# Side-chain swaps in a minibinder against a cupin domain protein

The binder covers a surface made mostly of loops, with a few strand residues, on a cupin domain-containing protein from Rubrobacteraceae. The patch mixes aromatic, aliphatic, polar and charged side chains, and the 78-residue minibinder lies across it using helices 2 and 3.

Target sequence: MRGGEREKEPEEYRFEDDGSIPNNPTLPLLVYQQAIAGSDLDSSRCKELLSGNGWGGAWVDGVFPYHHYHSNAHEVLCVIDGSASITFGGPEGETVEIEAGDVVIIPAGVGHCNKGSNSGFSVVGAYPRGQENYDLRTGEEGERPGVLENISNVAPPETDPLFGEEGPLLRRWAG

Starting binder sequence: QNEDFRRRFEELEEEMRESPVDTEAEYRRLARAFIDFMKEASEEAREGNDFALEMARRARRAFFRLYRRYQRRIAALQ

Backbone model:
Amino acid sequence: MRGGEREKEPEEYRFEDDGSIPNNPTLPLLVYQQAIAGSDLDSSRCKELLSGNGWGGAWVDGVFPYHHYHSNAHEVLCVIDGSASITFGGPEGETVEIEAGDVVIIPAGVGHCNKGSNSGFSVVGAYPRGQENYDLRTGEEGERPGVLENISNVAPPETDPLFGEEGPLLRRWAG
Amino acid sequence: QNEDFRRRFEELEEEMRESPVDTEAEYRRLARAFIDFMKEASEEAREGNDFALEMARRARRAFFRLYRRYQRRIAALQ
Repeated sequence: MRGGEREKEPEEYRFEDDGSIPNNPTLPLLVYQQAIAGSDLDSSRCKELLSGNGWGGAWVDGVFPYHHYHSNAHEVLCVIDGSASITFGGPEGETVEIEAGDVVIIPAGVGHCNKGSNSGFSVVGAYPRGQENYDLRTGEEGERPGVLENISNVAPPETDPLFGEEGPLLRRWAG
Repeated sequence: QNEDFRRRFEELEEEMRESPVDTEAEYRRLARAFIDFMKEASEEAREGNDFALEMARRARRAFFRLYRRYQRRIAALQ
């Protein structure tokens, strides 16, 4: 079947506003399965890769175990160790199993919540240039309508966090 | 101001040290306090306050220390 090397397409998830978690009405969440080679499953090398592709403000830790979102920034999570069940899109969203080597690109507004992870679970989180001072929102009533305006105004990334000037993010978020 | 963020973070860390975090109710209360602090510090950081940005990052790390401590607690009850 395969005559040459083909880029694996990411899994795509779309989430509607659930009344508490706004999600993103236009941009899909993307999951790149096993997109980071084992030799790069190291926080320093992962940060270098992301920084080289214009995604910065990096940190290393887990994913919060409550539903949260960022209204003013897109986010990439690179799983560098362990595994987790993460619910995206708010309490009624989709629970996705992710593991070391997976990369998740989360549009501004899309909820995420760690529902369970092993003790080794670790991610590198990063943001497009200009979005490193992201907010933290939990879906409370007083956040609206401001968070909706923020989400609609978040600039698209100039580059894919893994593939730079070419890659699935740029195609899938182009409309 | 920055002194206010420092004082509030120090008080929150002290509260975490003094609490045994023996129950889900205690965990949820402290976790919410760290979340609320992070929200406030993140808003101030967005206005260019680098000290508030550092406070938000410290609070994030403290939150995960609390979370892991609680996870070990509930695992031991199994």

All structures and shifts in binding described here are computed, and none has been checked by experiment. Each mutant is built on the current lead, initially the starting binder, and compared with it. Swaps carry forward only when a mutant becomes the lead.

## Methionine 38 to asparagine, phenylalanine 63 to tyrosine

Swapping methionine 38 to asparagine and phenylalanine 63 to tyrosine sharply decreases predicted affinity. In the lead, Met38 on helix 2 rests against target Phe64 and Leu136, while Phe63 on helix 3 meets target Phe64, Pro65 and Tyr66. The mutant cannot be placed reliably. Both swaps bring polar groups to a greasy patch, a likely cost, but their effects cannot be separated.

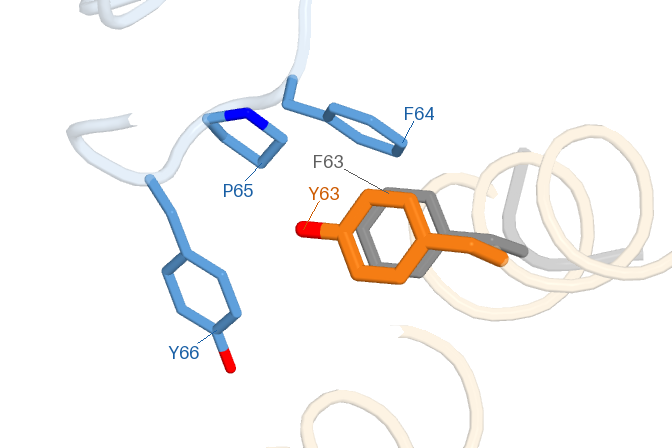
Phenylalanine 63 to tyrosine beside target Phe64, Pro65 and Tyr66, with the old side chain gray, the new one orange and target residues blue. These views use one predicted model apiece and draw its polar contacts as dashes; the description keeps to bonds found in a majority of the models.

## Phenylalanine 64 to serine

With binder phenylalanine 64 changed to serine, predicted affinity decreases greatly. The original ring, on helix 3, lies along target Asp61, Gly62, Val63 and Phe64. Serine is probably too small and polar to cover this stretch, and no dependable binding arrangement emerges.

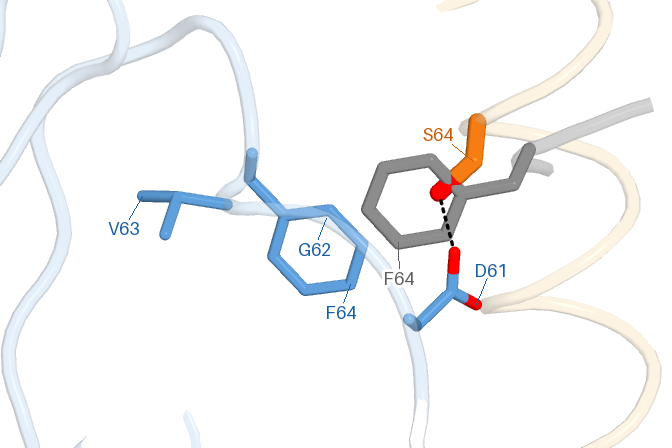
Phenylalanine 64 to serine beside target Asp61, Gly62, Val63 and Phe64.

## Leucine 53 to arginine, tyrosine 67 to tryptophan

Leucine 53 to arginine and tyrosine 67 to tryptophan, both on helix 3, together decrease predicted affinity. Binder Leu53 only grazes target Asn133, and binder Tyr67 leans on target Pro65. The mutant's placement is uncertain, so contacts cannot show whether either larger side chain fits.

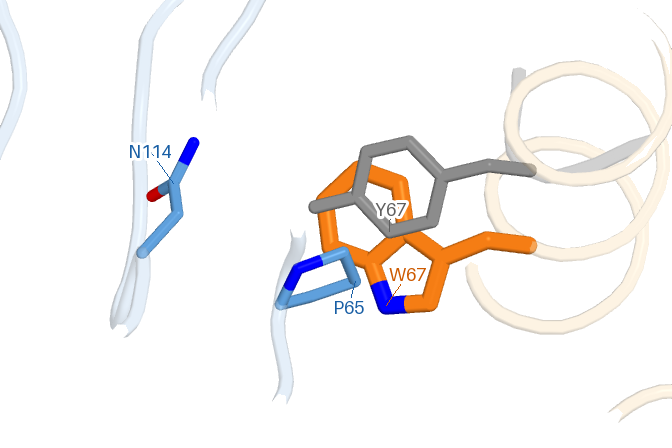
Tyrosine 67 to tryptophan near target Pro65 and Asn114.

## Isoleucine 35 to phenylalanine

Changing isoleucine 35 to phenylalanine brings a large increase in predicted affinity, and this mutant becomes the current lead. From helix 2, isoleucine reaches only target Tyr66, whereas the ring also meets target Phe64, Leu136 and Thr138. It appears to fill a hydrophobic space between two target loops.

Elsewhere, binder Arg32 settles against target Tyr66, and binder Arg60 forms a salt bridge with target Asp61. Binder Tyr67 trades its contact with target Pro65 for a hydrogen bond to target Ser117.

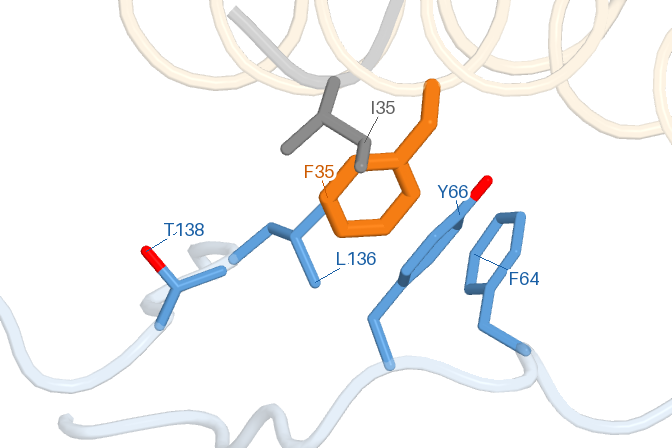
Isoleucine 35 to phenylalanine among target Phe64, Tyr66, Leu136 and Thr138.

## Serine 42 to alanine, arginine 73 to tyrosine

When serine 42 goes to alanine and arginine 73 to tyrosine, predicted affinity increases, and both swaps are kept. Neither position, on helices 2 and 3 respectively, holds a steady target contact before or after, although binder Glu43 gains a salt bridge to target Arg137. Alanine may stabilize its helix, but the contacts do not establish which swap helps.

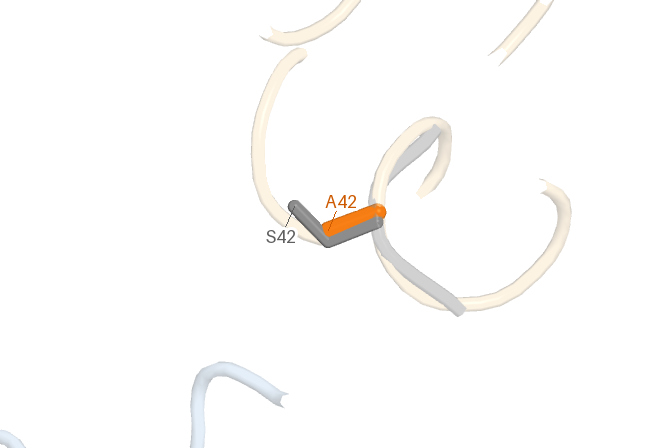
Serine 42 to alanine, with no target residue near enough to draw.

## Leucine 53 to histidine

Leucine 53 to histidine increases predicted affinity and joins the current lead. Leucine has no lasting target contact, while histidine hydrogen-bonds to target Asn133. The salt bridge from binder Arg60 to target Asp61 is lost. A polar side chain plausibly suits this polar edge of the site better than a greasy one.

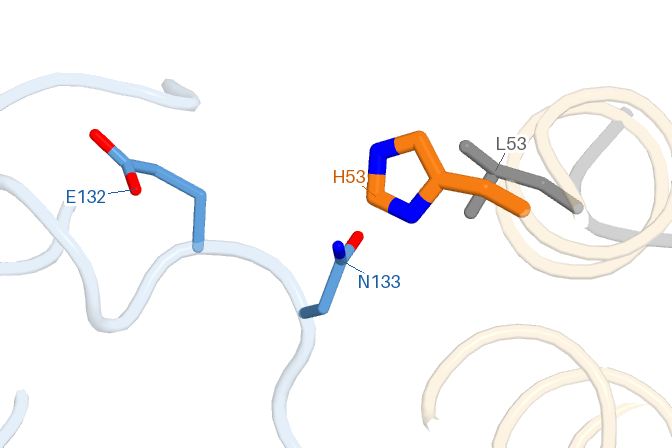
Leucine 53 to histidine beside target Glu132 and Asn133.

## Arginine 17 to glutamate

Swapping arginine 17 to glutamate leaves predicted affinity about the same, so the lead stands. Neither side chain engages the target from this helix 1 position, which probably explains why reversing the charge matters so little.

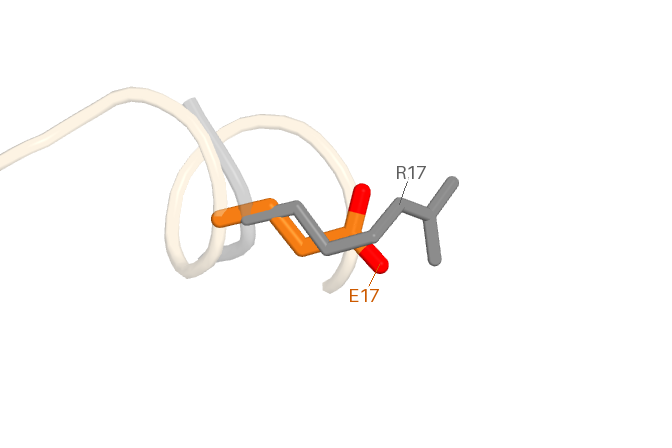
Arginine 17 to glutamate, with no target residue within drawing range.

## Methionine 38 to leucine, glutamate 43 to aspartate

Methionine 38 to leucine, combined with glutamate 43 to aspartate, decreases predicted affinity. Leucine still touches target Phe64 and Leu136. Further along helix 2, the shorter aspartate merely brushes target Arg137, where glutamate makes a salt bridge. Binder His53 also loses its hydrogen bond to target Asn133. Altered packing and shorter reach could each contribute.

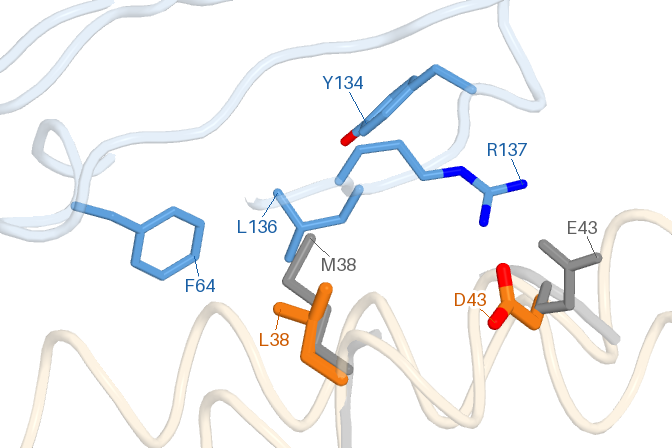
Methionine 38 to leucine and glutamate 43 to aspartate, with target Phe64, Tyr134, Leu136 and Arg137.

## Arginine 46 to asparagine, arginine 60 to leucine

For arginine 46 to asparagine plus arginine 60 to leucine, predicted affinity decreases steeply. On helix 2, Arg46 lies against target Asp135 and near the like charge of target Arg137, while asparagine rests on Arg137. On helix 3, Arg60 lines target Trp59 and Phe64 and hydrogen-bonds to target Tyr134, but leucine keeps only the Phe64 contact.

The binder shifts. Its Phe35 and Lys39 leave target Leu136, and Lys39 loses a hydrogen bond to target Thr138. New packing of Lys39 against target Glu140 and binder Arg57 against target Tyr134 evidently does not compensate. Losing Arg60 as an anchor is a plausible cause, though neither swap is tested alone.

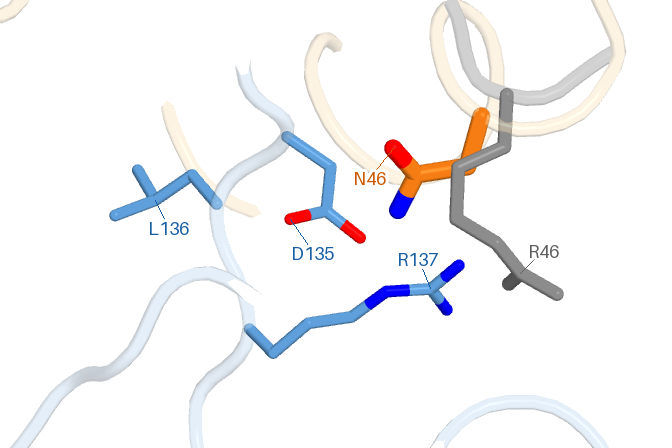
Arginine 46 to asparagine near target Asp135, Leu136 and Arg137, with the old binder laid onto the new pose.

## Lysine 39 to methionine

Changing lysine 39 to methionine on helix 2 decreases predicted affinity. Methionine preserves the packing against target Leu136 and Thr138, but lacks the amine that hydrogen-bonds to Thr138 and pairs with target Glu140. Binder Glu43, His53 and Arg68 also lose their links to target Arg137, Asn133 and Asp61, respectively. These polar losses seem to outweigh a new hydrogen bond from binder Tyr67 to the backbone of target Ser117.

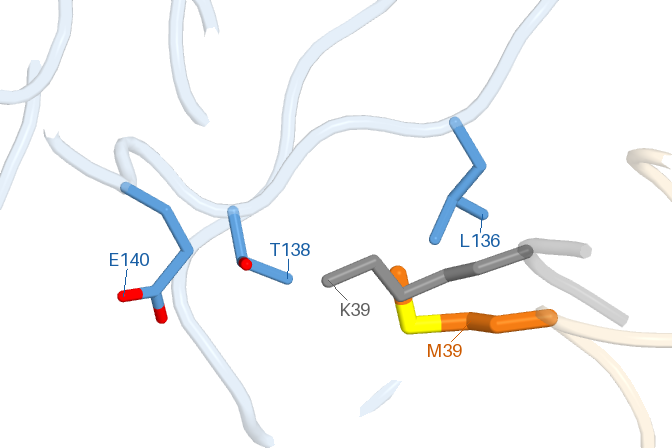
Lysine 39 to methionine beside target Leu136, Thr138 and Glu140.

## Methionine 38 to leucine

Made alone, methionine 38 to leucine gives a decrease in predicted affinity. Here leucine holds target Leu136 but loses target Phe64, and binder His53 no longer bonds to target Asn133. Methionine's flexible, unbranched chain probably fits this spot better. This swap could account for the earlier result with Asp43, whose own effect remains unknown.

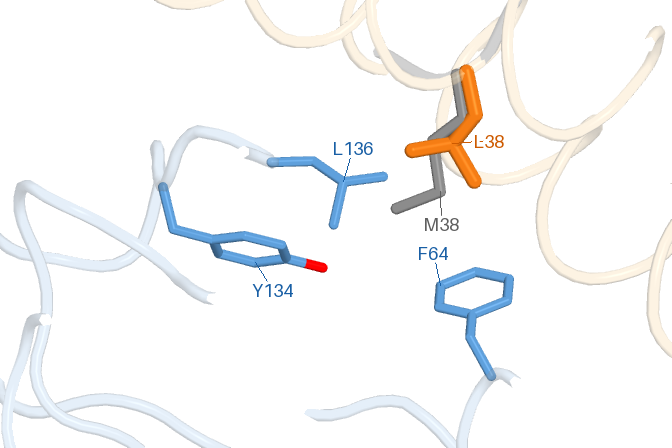
Methionine 38 to leucine among target Phe64, Tyr134 and Leu136.

## Phenylalanine 64 to histidine

When binder phenylalanine 64 goes to histidine, predicted affinity decreases markedly. Histidine touches target Val60 and Asp61, giving up target Gly62, Val63 and Phe64. Binder Lys39, Glu43 and Phe63 also lose packing on target Thr138, the salt bridge to target Arg137 and packing on target Tyr66, respectively. A smaller, more polar ring apparently loosens the wider interface.

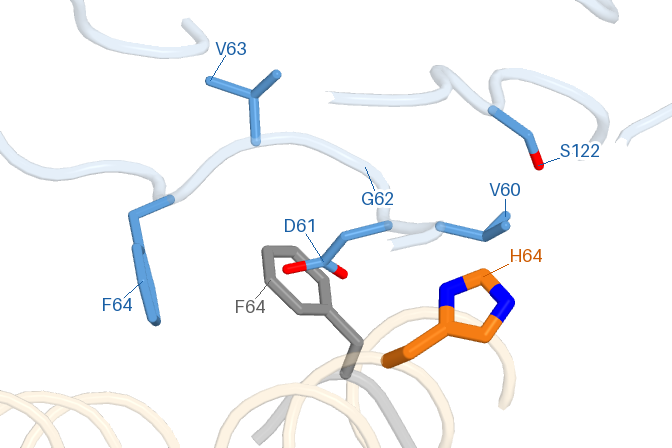
Phenylalanine 64 to histidine beside target Val60 through Phe64 and Ser122.

## Arginine 60 to methionine, phenylalanine 63 to leucine

Pairing arginine 60 to methionine with phenylalanine 63 to leucine causes a large decrease in predicted affinity. No trustworthy pose results. Methionine cannot reproduce arginine's hydrogen bond to target Tyr134, and leucine offers less surface to target Phe64, Pro65 and Tyr66. Either loss may matter, suggesting that hydrophobicity alone is not enough here.

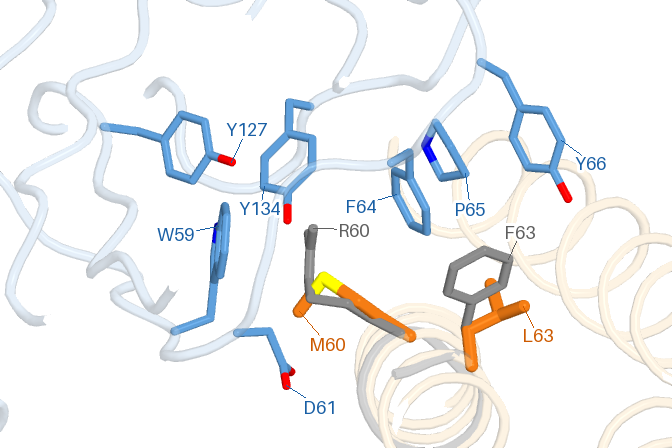
Arginine 60 to methionine and phenylalanine 63 to leucine, laid onto the lead's pose near target Trp59, Phe64, Pro65, Tyr66 and Tyr134.

## Alanine 31 to proline, phenylalanine 64 to tyrosine

Alanine 31 to proline together with phenylalanine 64 to tyrosine strongly decreases predicted affinity. Binder position 31 only skims target Tyr66 either way. The new tyrosine loses target Val63 but hydrogen-bonds to the backbone of target Gly62. Binder Tyr67 and Gln71 gain contacts with target Pro65 and Ser117, while binder His53 and Arg68 lose their links to target Asn133 and Asp61. Proline may distort helix 2, or the hydroxyl may displace the ring; this mutant cannot distinguish the two.

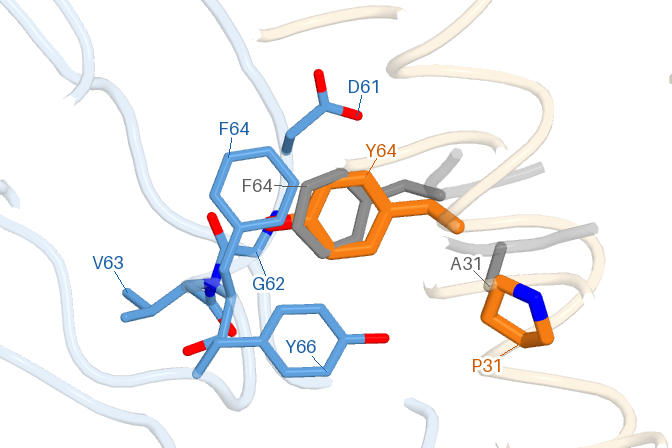
Phenylalanine 64 to tyrosine and alanine 31 to proline, with target Asp61 through Phe64 and Tyr66.

## Histidine 53 to threonine

With histidine 53 swapped to threonine, predicted affinity is essentially unchanged, and the lead keeps histidine. Threonine makes only glancing contact with target Asn133, without the hydrogen bond. Histidine's earlier advantage may therefore owe more to replacing leucine with a modestly sized polar residue than to that bond.

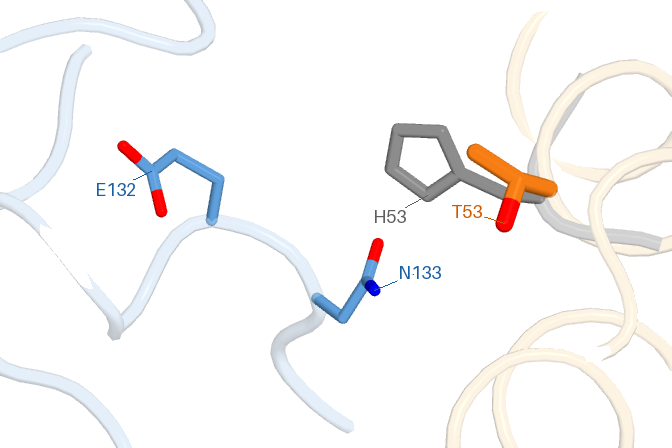
Histidine 53 to threonine beside target Glu132 and Asn133.

## Phenylalanine 64 to tryptophan

Swapping binder phenylalanine 64 to tryptophan decreases predicted affinity. Both rings cover target Asp61 through Phe64, so the contacts do not explain the difference. The penalty is milder than with serine or histidine, suggesting that extra bulk is better tolerated than a smaller, polar side chain.

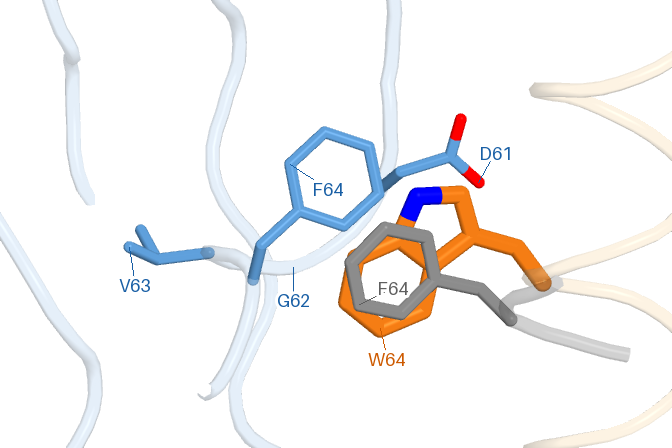
Phenylalanine 64 to tryptophan against target Asp61, Gly62, Val63 and Phe64.

## Lysine 39 to methionine, arginine 46 to serine

Lysine 39 to methionine plus arginine 46 to serine increases predicted affinity, and both swaps enter the lead. Methionine again lies against target Leu136 and Thr138 without lysine's polar bonds. Serine only lightly touches target Asn72, Asn133 and Asp135, giving up arginine's packing on Asp135 but removing a positive charge beside target Arg137. Since the methionine swap alone lowers predicted affinity in the same lead, the gain points to Ser46, probably through relief of charge repulsion.

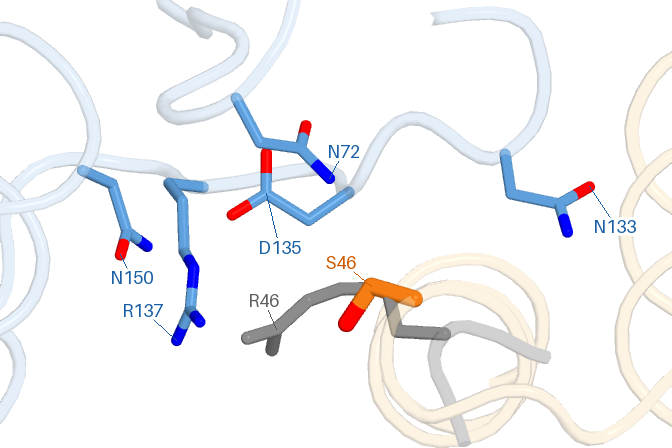
Arginine 46 to serine near target Asn72, Asn133, Asp135 and Arg137.

## The resulting design

The best design overall carries isoleucine 35 to phenylalanine, lysine 39 to methionine, serine 42 to alanine, arginine 46 to serine, leucine 53 to histidine and arginine 73 to tyrosine. Its predicted affinity is far above that of the starting binder, and its interface is modelled with confidence.

Final binder sequence: QNEDFRRRFEELEEEMRESPVDTEAEYRRLARAFFDFMMEAAEEASEGNDFAHEMARRARRAFFRLYRRYQRYIAALQ

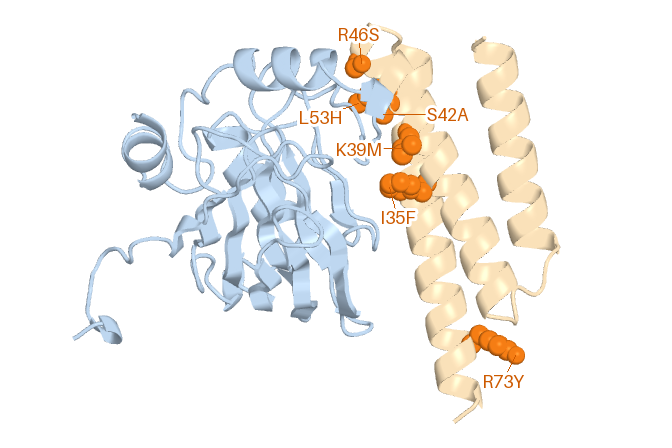
The whole final complex, with the target pale blue, the binder pale orange and side chains that differ from the start as orange spheres.

## What this target wants from a binder

The predictions favor a close-fitting hydrophobic center over target Phe64, Tyr66 and Leu136. On the binder, that means an aromatic ring at 35, methionine rather than leucine at 38, and phenylalanine at 64. Binder Arg60 and Phe63 also appear worth keeping, although both are changed only in paired swaps.

Around the rim, the predictions favor a small, uncharged residue at binder position 46, near target Arg137, and histidine or threonine at 53, near target Asn133. Binder Met39 is accepted alongside Ser46 but is no gain by itself. In the final model, binder Arg32 rests on target Tyr66, Ala42 on target Asp135, Arg57 bonds to the backbone of target Gly57 and Ala58, and Arg68 pairs with target Asp61.

The computed results argue against adding polarity to the hydrophobic center, shrinking or enlarging the ring at binder position 64, and placing a positive charge next to target Arg137.